The target was a DUF1937 family protein from an unclassified Bradyrhizobium, or possibly one domain of it. Its site was largely helical, with hydrophobic side chains set among charged ones and loops at the edges.

Target sequence: MIDNVYSKAVIVYLAGPYSNDAPKNPSKRSSVEKRLARFNAITEAARQLIEQGNIVYSPLTMTHPIDIRMKHDPGSAFWVAFDEAFMAHCSRLIVLRLPGWDASSGVSKEIDFFGKRGILPEWSDPANFGINEDSAEFAAAFD

Starting design, a 75-residue minibinder: MSRKAKLYIQLLENYAAEILKEIDALRKSKDPEKRKEIIDDIEDLAEYKAKKFAKFLEHIEDNGDDDDDDDDILN

The binder's first helix lay across target Val32, Leu36 and Ile68, and its second met target Lys28, Arg29 and Glu33. Every structure and shift in binding described here was computed, not measured. The starting design was the first lead, and each variant's changes were made in the binder.

## Variant 1

p.Leu7Ile/p.Tyr15Trp altered two first-helix residues. Leu7 had rested against target Glu137, while Tyr15 had touched target Arg29, Val32 and Glu33 and hydrogen-bonded to Glu33. The substitutions sharply reduced predicted affinity, and no reliable pose emerged. Tryptophan is bulkier and lacks tyrosine's hydroxyl, a plausible cause, though the branched isoleucine may also have contributed.

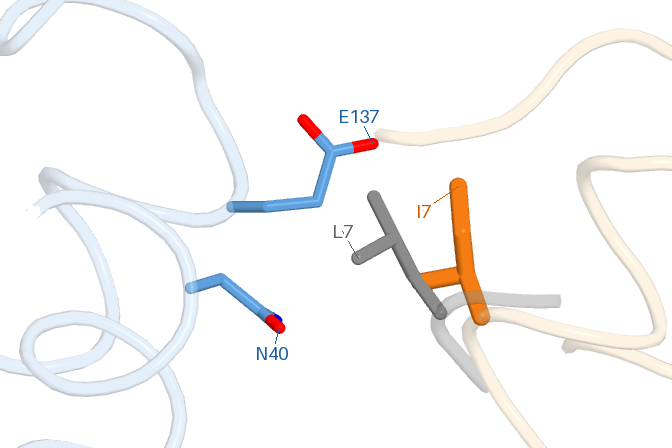
p.Leu7Ile overlaid on the earlier pose near target Asn40 and Glu137, with the old side chain gray, the new one orange and target residues blue. Here and below, any dashes link polar atoms that lie close in one sampled model; the text follows the consensus of the predictions, so the two can differ.

## Variant 2

In p.Ala16Gly/p.Asp44Glu, Ala16 had made no lasting target contact, and Asp44, in the second helix, had only grazed target Arg29. Against the current lead, the pair was predicted to make a better binder, and it was carried forward. Glu44 now packed against Arg29, while Gly16 made no contact and binder Asn14 lost touch with target Ile68. The longer acid probably reached the arginine more easily, although neither change was tested alone.

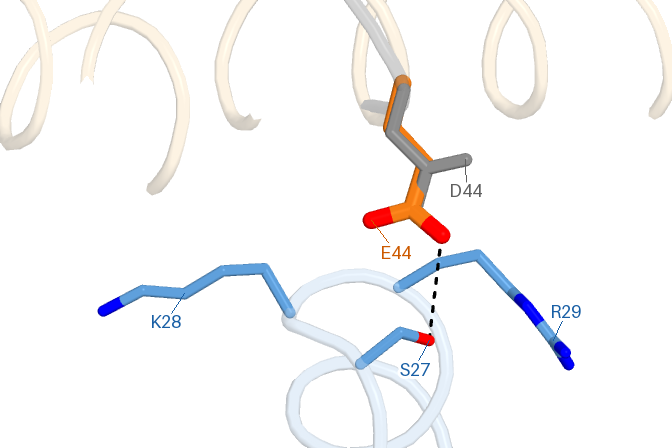
p.Asp44Glu beside target Ser27, Lys28 and Arg29.

## Variant 3

p.Glu18Asp/p.Lys21Arg kept both charges in the first helix. Glu18 had touched target Val32 and formed a salt bridge with Arg35; Lys21 had bonded to the side chain and backbone of target Asp67. All told, the variant was predicted to bind more weakly. Asp18 retained both contacts, and Arg21 added target Met70 and Asp73 but brought its positive charge near Arg35. That repulsion, or aspartate's shorter reach, may have outweighed the additions.

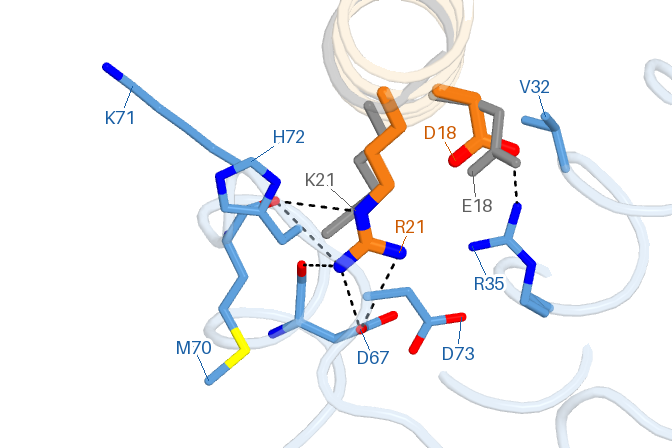
p.Lys21Arg/p.Glu18Asp among target Val32, Arg35, Asp67 and Met70 to Asp73.

## Variant 4

p.Leu12Ile/p.Leu20Val replaced two first-helix leucines, neither in regular contact with the target. Built from the current lead, it was the stronger binder in the prediction and took its place. Ile12 stayed off the interface, but Val20 met target Lys71, binder Lys21 bonded to the backbone of target His72, and binder Asp24 packed against that histidine. The smaller valine may have let the helix settle closer to this loop, though Ile12 could share the credit.

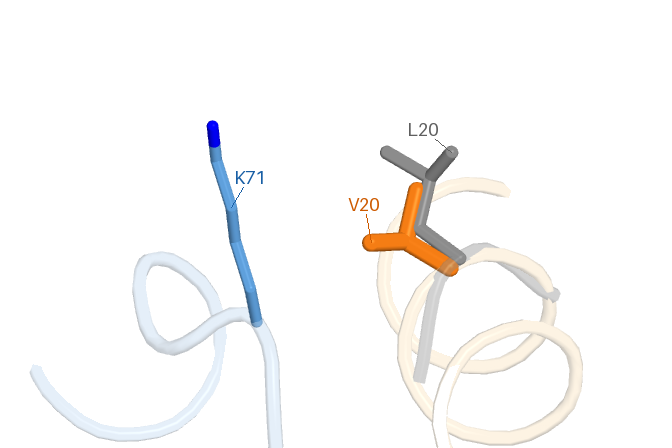
p.Leu20Val next to target Lys71.

## Variant 5

In p.Leu7Lys/p.Glu13Asp/p.Glu18Tyr/p.Asn75His, Leu7 had touched target Glu137, Glu13 had lain against Ile68, and Glu18 had engaged Val32 and Arg35. The terminal Asn75 had no stable partner. Given these changes, the model expected greatly diminished binding and could not place the binder with confidence. Swapping the acid opposite Arg35 for a bulky ring was one likely cost among several.

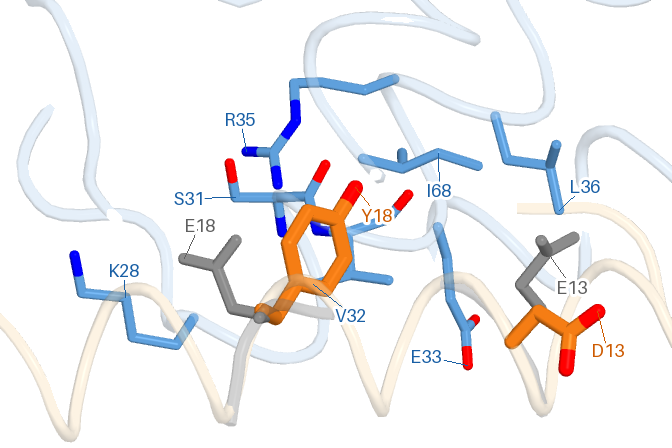
p.Glu18Tyr/p.Glu13Asp superimposed on the earlier pose near target Val32, Arg35, Leu36 and Ile68.

## Variant 6

p.Tyr48Phe/p.Glu58Gln changed the second helix, where Tyr48 had packed against target Arg29 and Glu58 had been clear of the target. The substitutions were roughly neutral for predicted affinity, so the current lead stayed. Phe48 kept the Arg29 contact and Gln58 made none, suggesting that the tyrosine hydroxyl was dispensable.

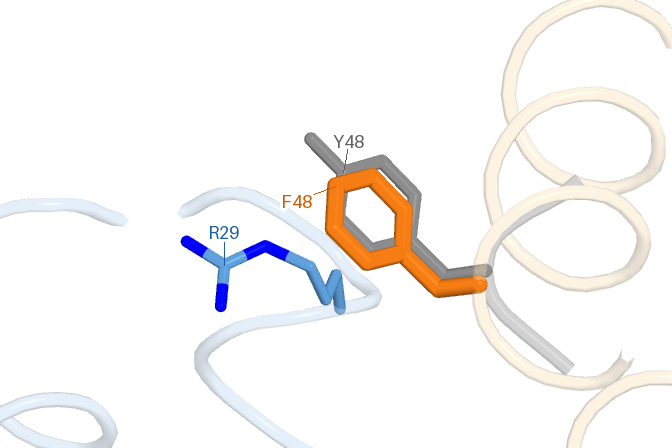
p.Tyr48Phe with target Arg29.

## Variant 7

p.Glu22Tyr/p.Lys28Tyr put two rings into the first helix. Glu22 had formed a salt bridge with target Lys28, while the binder's own Lys28 had brushed target His72. The pair was predicted to leave a far poorer binder than the current lead, with no dependable pose. Tyrosine cannot supply glutamate's charge, so the lost salt bridge was a reasonable suspect.

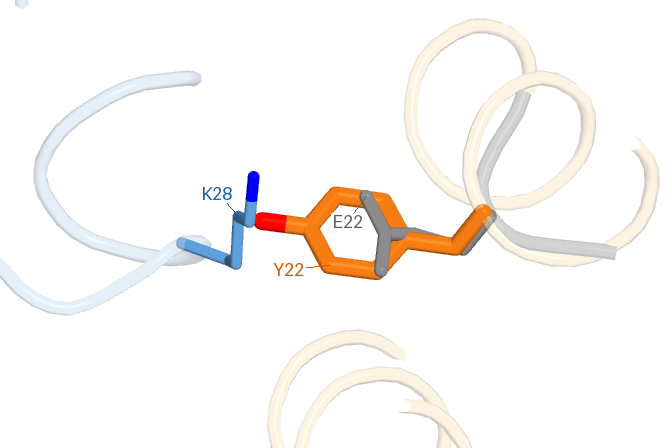
p.Glu22Tyr overlaid on the earlier pose beside target Lys28.

## Variant 8

Of the residues replaced in p.Lys4Arg/p.Glu18Gln/p.Asp40Ala/p.Lys55Gln, only Glu18 had consistently touched the target, at Val32 and Arg35. Overall, the variant bound more weakly in the model. Gln18 stayed against Val32 but offered Arg35 a hydrogen bond in place of a salt bridge. Binder Lys21 now sat near Arg35's like charge and loosened its hold on target Asp67 and Met70, and binder Asn14 left target Leu36. New bonds from binder Asp24 to target His72 and binder Asp41 to target Lys28 apparently did not compensate. Glu18's charge may have both held Arg35 and screened it from Lys21.

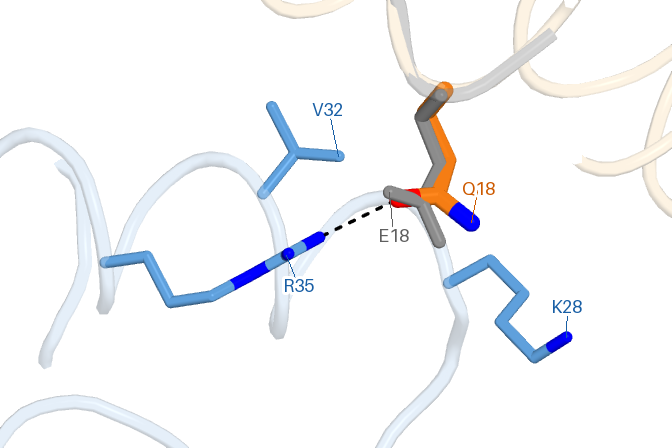
p.Glu18Gln with target Lys28, Val32 and Arg35.

## Variant 9

p.Glu18Leu/p.Val20Phe replaced the partner of target Val32 and Arg35 along with the valine touching target Lys71. It was predicted to be much the weaker binder beside the current lead, and its pose shifted. Leu18 kept only Val32, and Phe20 found no lasting contact. Binder Asn14 traded target Leu36 for Ile68, while binder Lys21 lost its packing on target Asp67 and its bond to His72. Both the missing charge and the added bulk could have displaced the helix.

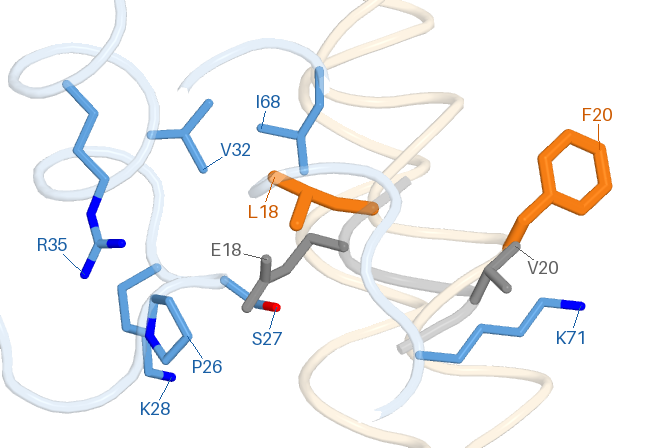
p.Glu18Leu/p.Val20Phe near target Val32, Arg35, Ile68 and Lys71.

## Variant 10

In p.Arg3Tyr/p.Glu22Lys, Arg3 had held no regular target contact, whereas Glu22 had paired with target Lys28. With these changes, expected binding fell steeply and the pose was uncertain. A lysine facing another lysine would turn attraction into repulsion, although an effect of Tyr3 could not be excluded.

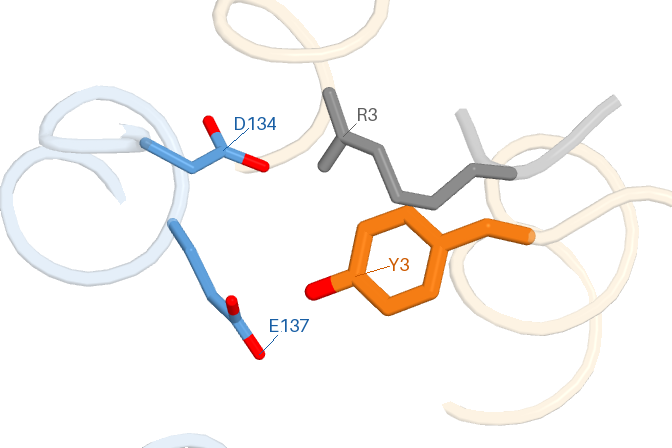
p.Arg3Tyr superimposed on the earlier pose near target Asp134 and Glu137.

## Variant 11

p.Glu13Arg/p.Glu22Lys/p.Asp24Ser/p.Leu74Phe replaced residues that had touched target Ile68, Lys28, His72 and, faintly from the third helix, Glu137, respectively. The substitutions greatly reduced predicted affinity, and the binder moved. Phe74 packed against target Asn40, Ala41 and Phe138, but Arg13 and Lys22 had no stable partners and Ser24 only skimmed target Lys71. Binder Leu7, Asn14 and Tyr15 each lost a contact too. The new hydrophobic patch seemingly could not repay the disruption along the first helix, where two charges had been reversed.

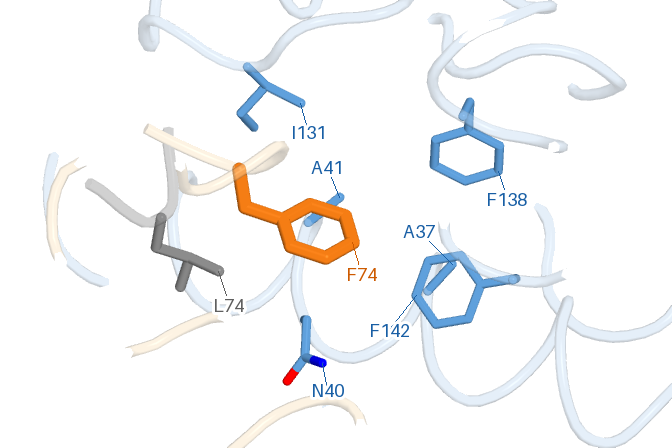
p.Leu74Phe, with the old binder laid onto the new pose, near target Asn40, Ala41 and Phe138.

## Variant 12

In p.Glu13Trp/p.Leu45Val, Glu13 had rested on target Ile68 and the second helix's Leu45 on target Lys28. Relative to the current lead, the prediction was a much poorer binder, without a trustworthy pose. Tryptophan may have crowded Ile68, or valine, shorter and less suited to helices, may have weakened the packing at Lys28.

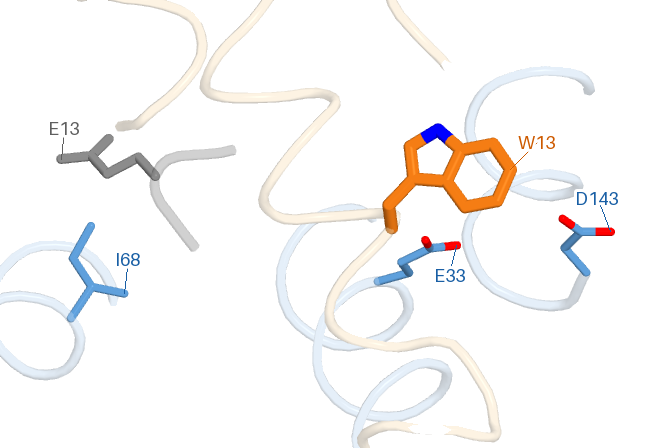
p.Glu13Trp overlaid on the earlier pose with target Glu33, Ile68 and Asp143.

## Variant 13

p.Ile9Val/p.Tyr48Ala shortened Ile9, which had no lasting target contact, and Tyr48, which had lain against target Arg29. In sum, the variant was modelled to bind far more weakly, and its placement was unresolved. Since phenylalanine had been tolerated at position 48, losing the ring was the likelier cause, though Val9 might have loosened the binder's fold.

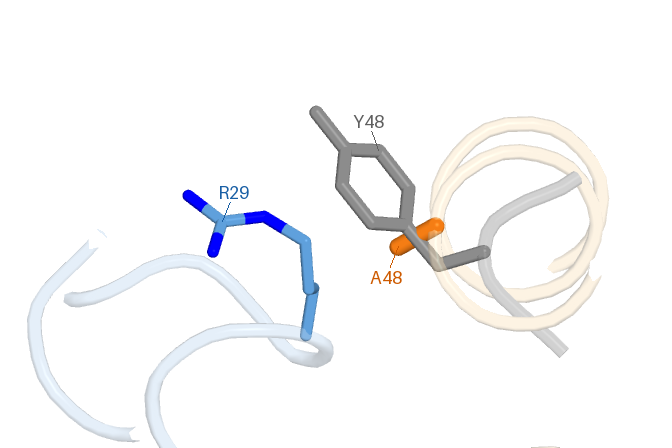
p.Tyr48Ala superimposed on the earlier pose at target Arg29.

## Variant 14

In p.Ile23Lys/p.Tyr48Phe/p.Lys55Gln/p.Asn63His, only Tyr48 had been a regular interface residue, against target Arg29. Made from the current lead, this variant was predicted to be the stronger binder, and all four changes were kept. Phe48 stayed on Arg29, and the other new residues remained off the target. Binder Glu44 gained a salt bridge to Arg29, and binder Leu45 packed against it as well. Salt bridges from binder Lys21 to target Asp67 and binder Lys52 to target Glu33 disappeared, as did binder Asp24's contact with target His72. A closer fit around Arg29 may explain the gain, but no single change could be credited, especially as Phe48 had brought no gain in variant 6.

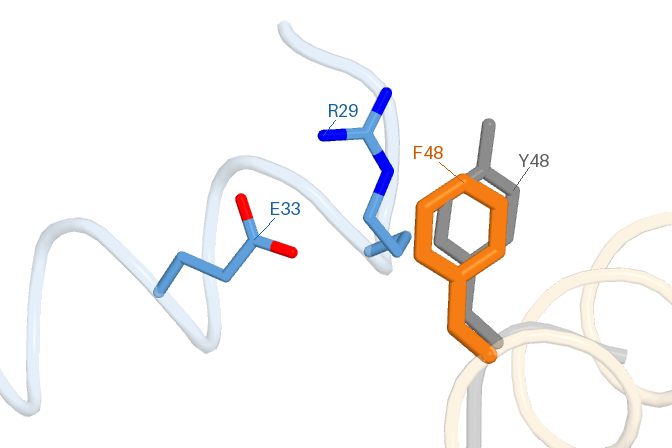
p.Tyr48Phe near target Arg29 and Glu33.

## Variant 15

p.Lys4Arg/p.Glu13Val changed Lys4, which had no stable target partner, and Glu13, which had packed against target Ile68. The model expected essentially unaltered binding, and the current lead was retained. Arg4 made no contact, and Val13 only just reached Ile68. Position 13 therefore seemed not to require an acid.

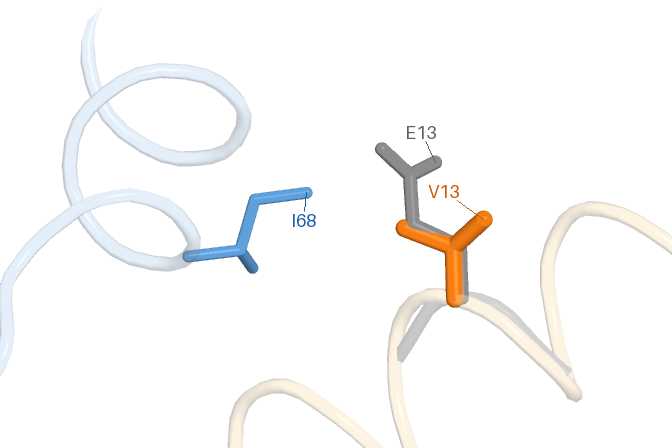
p.Glu13Val beside target Ile68.

## Variant 16

p.Val20Leu/p.Asp41Phe enlarged Val20, which had touched target Lys71, and the second helix's Asp41, which had touched target Lys28. The substitutions lowered predicted affinity. Leu20 only grazed Lys71. Phe41 packed against Lys28, but binder Glu22 lost that lysine entirely and binder Glu44 lost its packing on target Arg29. The ring may have intruded on these charge pairs, while leucine may have undone the closer fit at the loop.

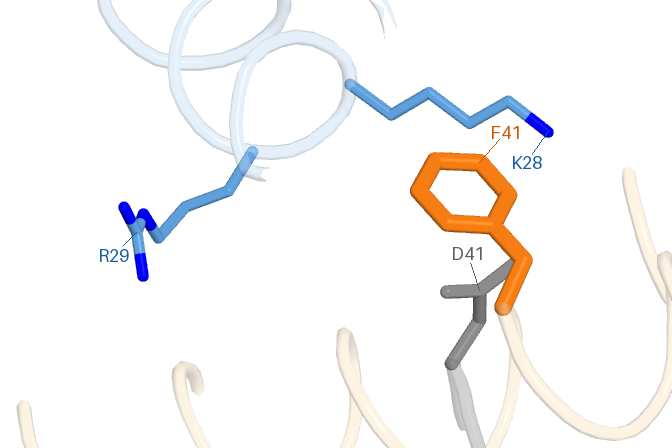
p.Asp41Phe with target Lys28 and Arg29.

## What the target asks of a binder

The best design was variant 14, which carried p.Leu12Ile/p.Ala16Gly/p.Leu20Val/p.Ile23Lys/p.Asp44Glu/p.Tyr48Phe/p.Lys55Gln/p.Asn63His. It had a confidently modelled interface and was predicted to bind far better than the starting design.

Final sequence: MSRKAKLYIQLIENYGAEIVKEKDALRKSKDPEKRKEIIDDIEELAEFKAKKFAQFLEHIEDHGDDDDDDDDILN

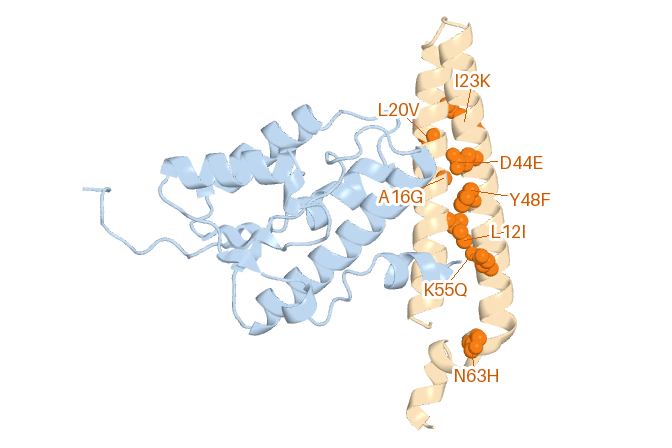
The final complex, with the target pale blue, the binder pale orange and side chains that differ from the start as orange spheres.

The predictions favored acids facing the target's basic residues: binder Glu18 at Arg35, Glu22 at Lys28 and Glu44 at Arg29. They also favored an aromatic ring at binder position 48 against Arg29, with binder Asp41 and Leu45 retained beside target Lys28. At the target loop from Met70 to Asp73, a compact Val20 and a backbone-bonding Lys21 served the binder best.

In the middle of the modelled interface, binder Gln10, Leu11 and Asn14 covered target Leu36, with Gln10 and Asn14 hydrogen-bonding to target Asn40 and His64. Binder Glu13 and Ala17 met target Ile68, Tyr15 spanned target Arg29, Val32 and Glu33, and Arg3 paired with target Glu137 at the edge. Several of these were never varied, so their preferences remained unknown.

The predictions argued against replacing Glu18 or Glu22, stripping the ring from position 48, and adding bulky aromatics at binder positions 13, 15, 20 or 41. Because changes always came in combination, the repeated losses at positions 18 and 22 were the firmest of these warnings.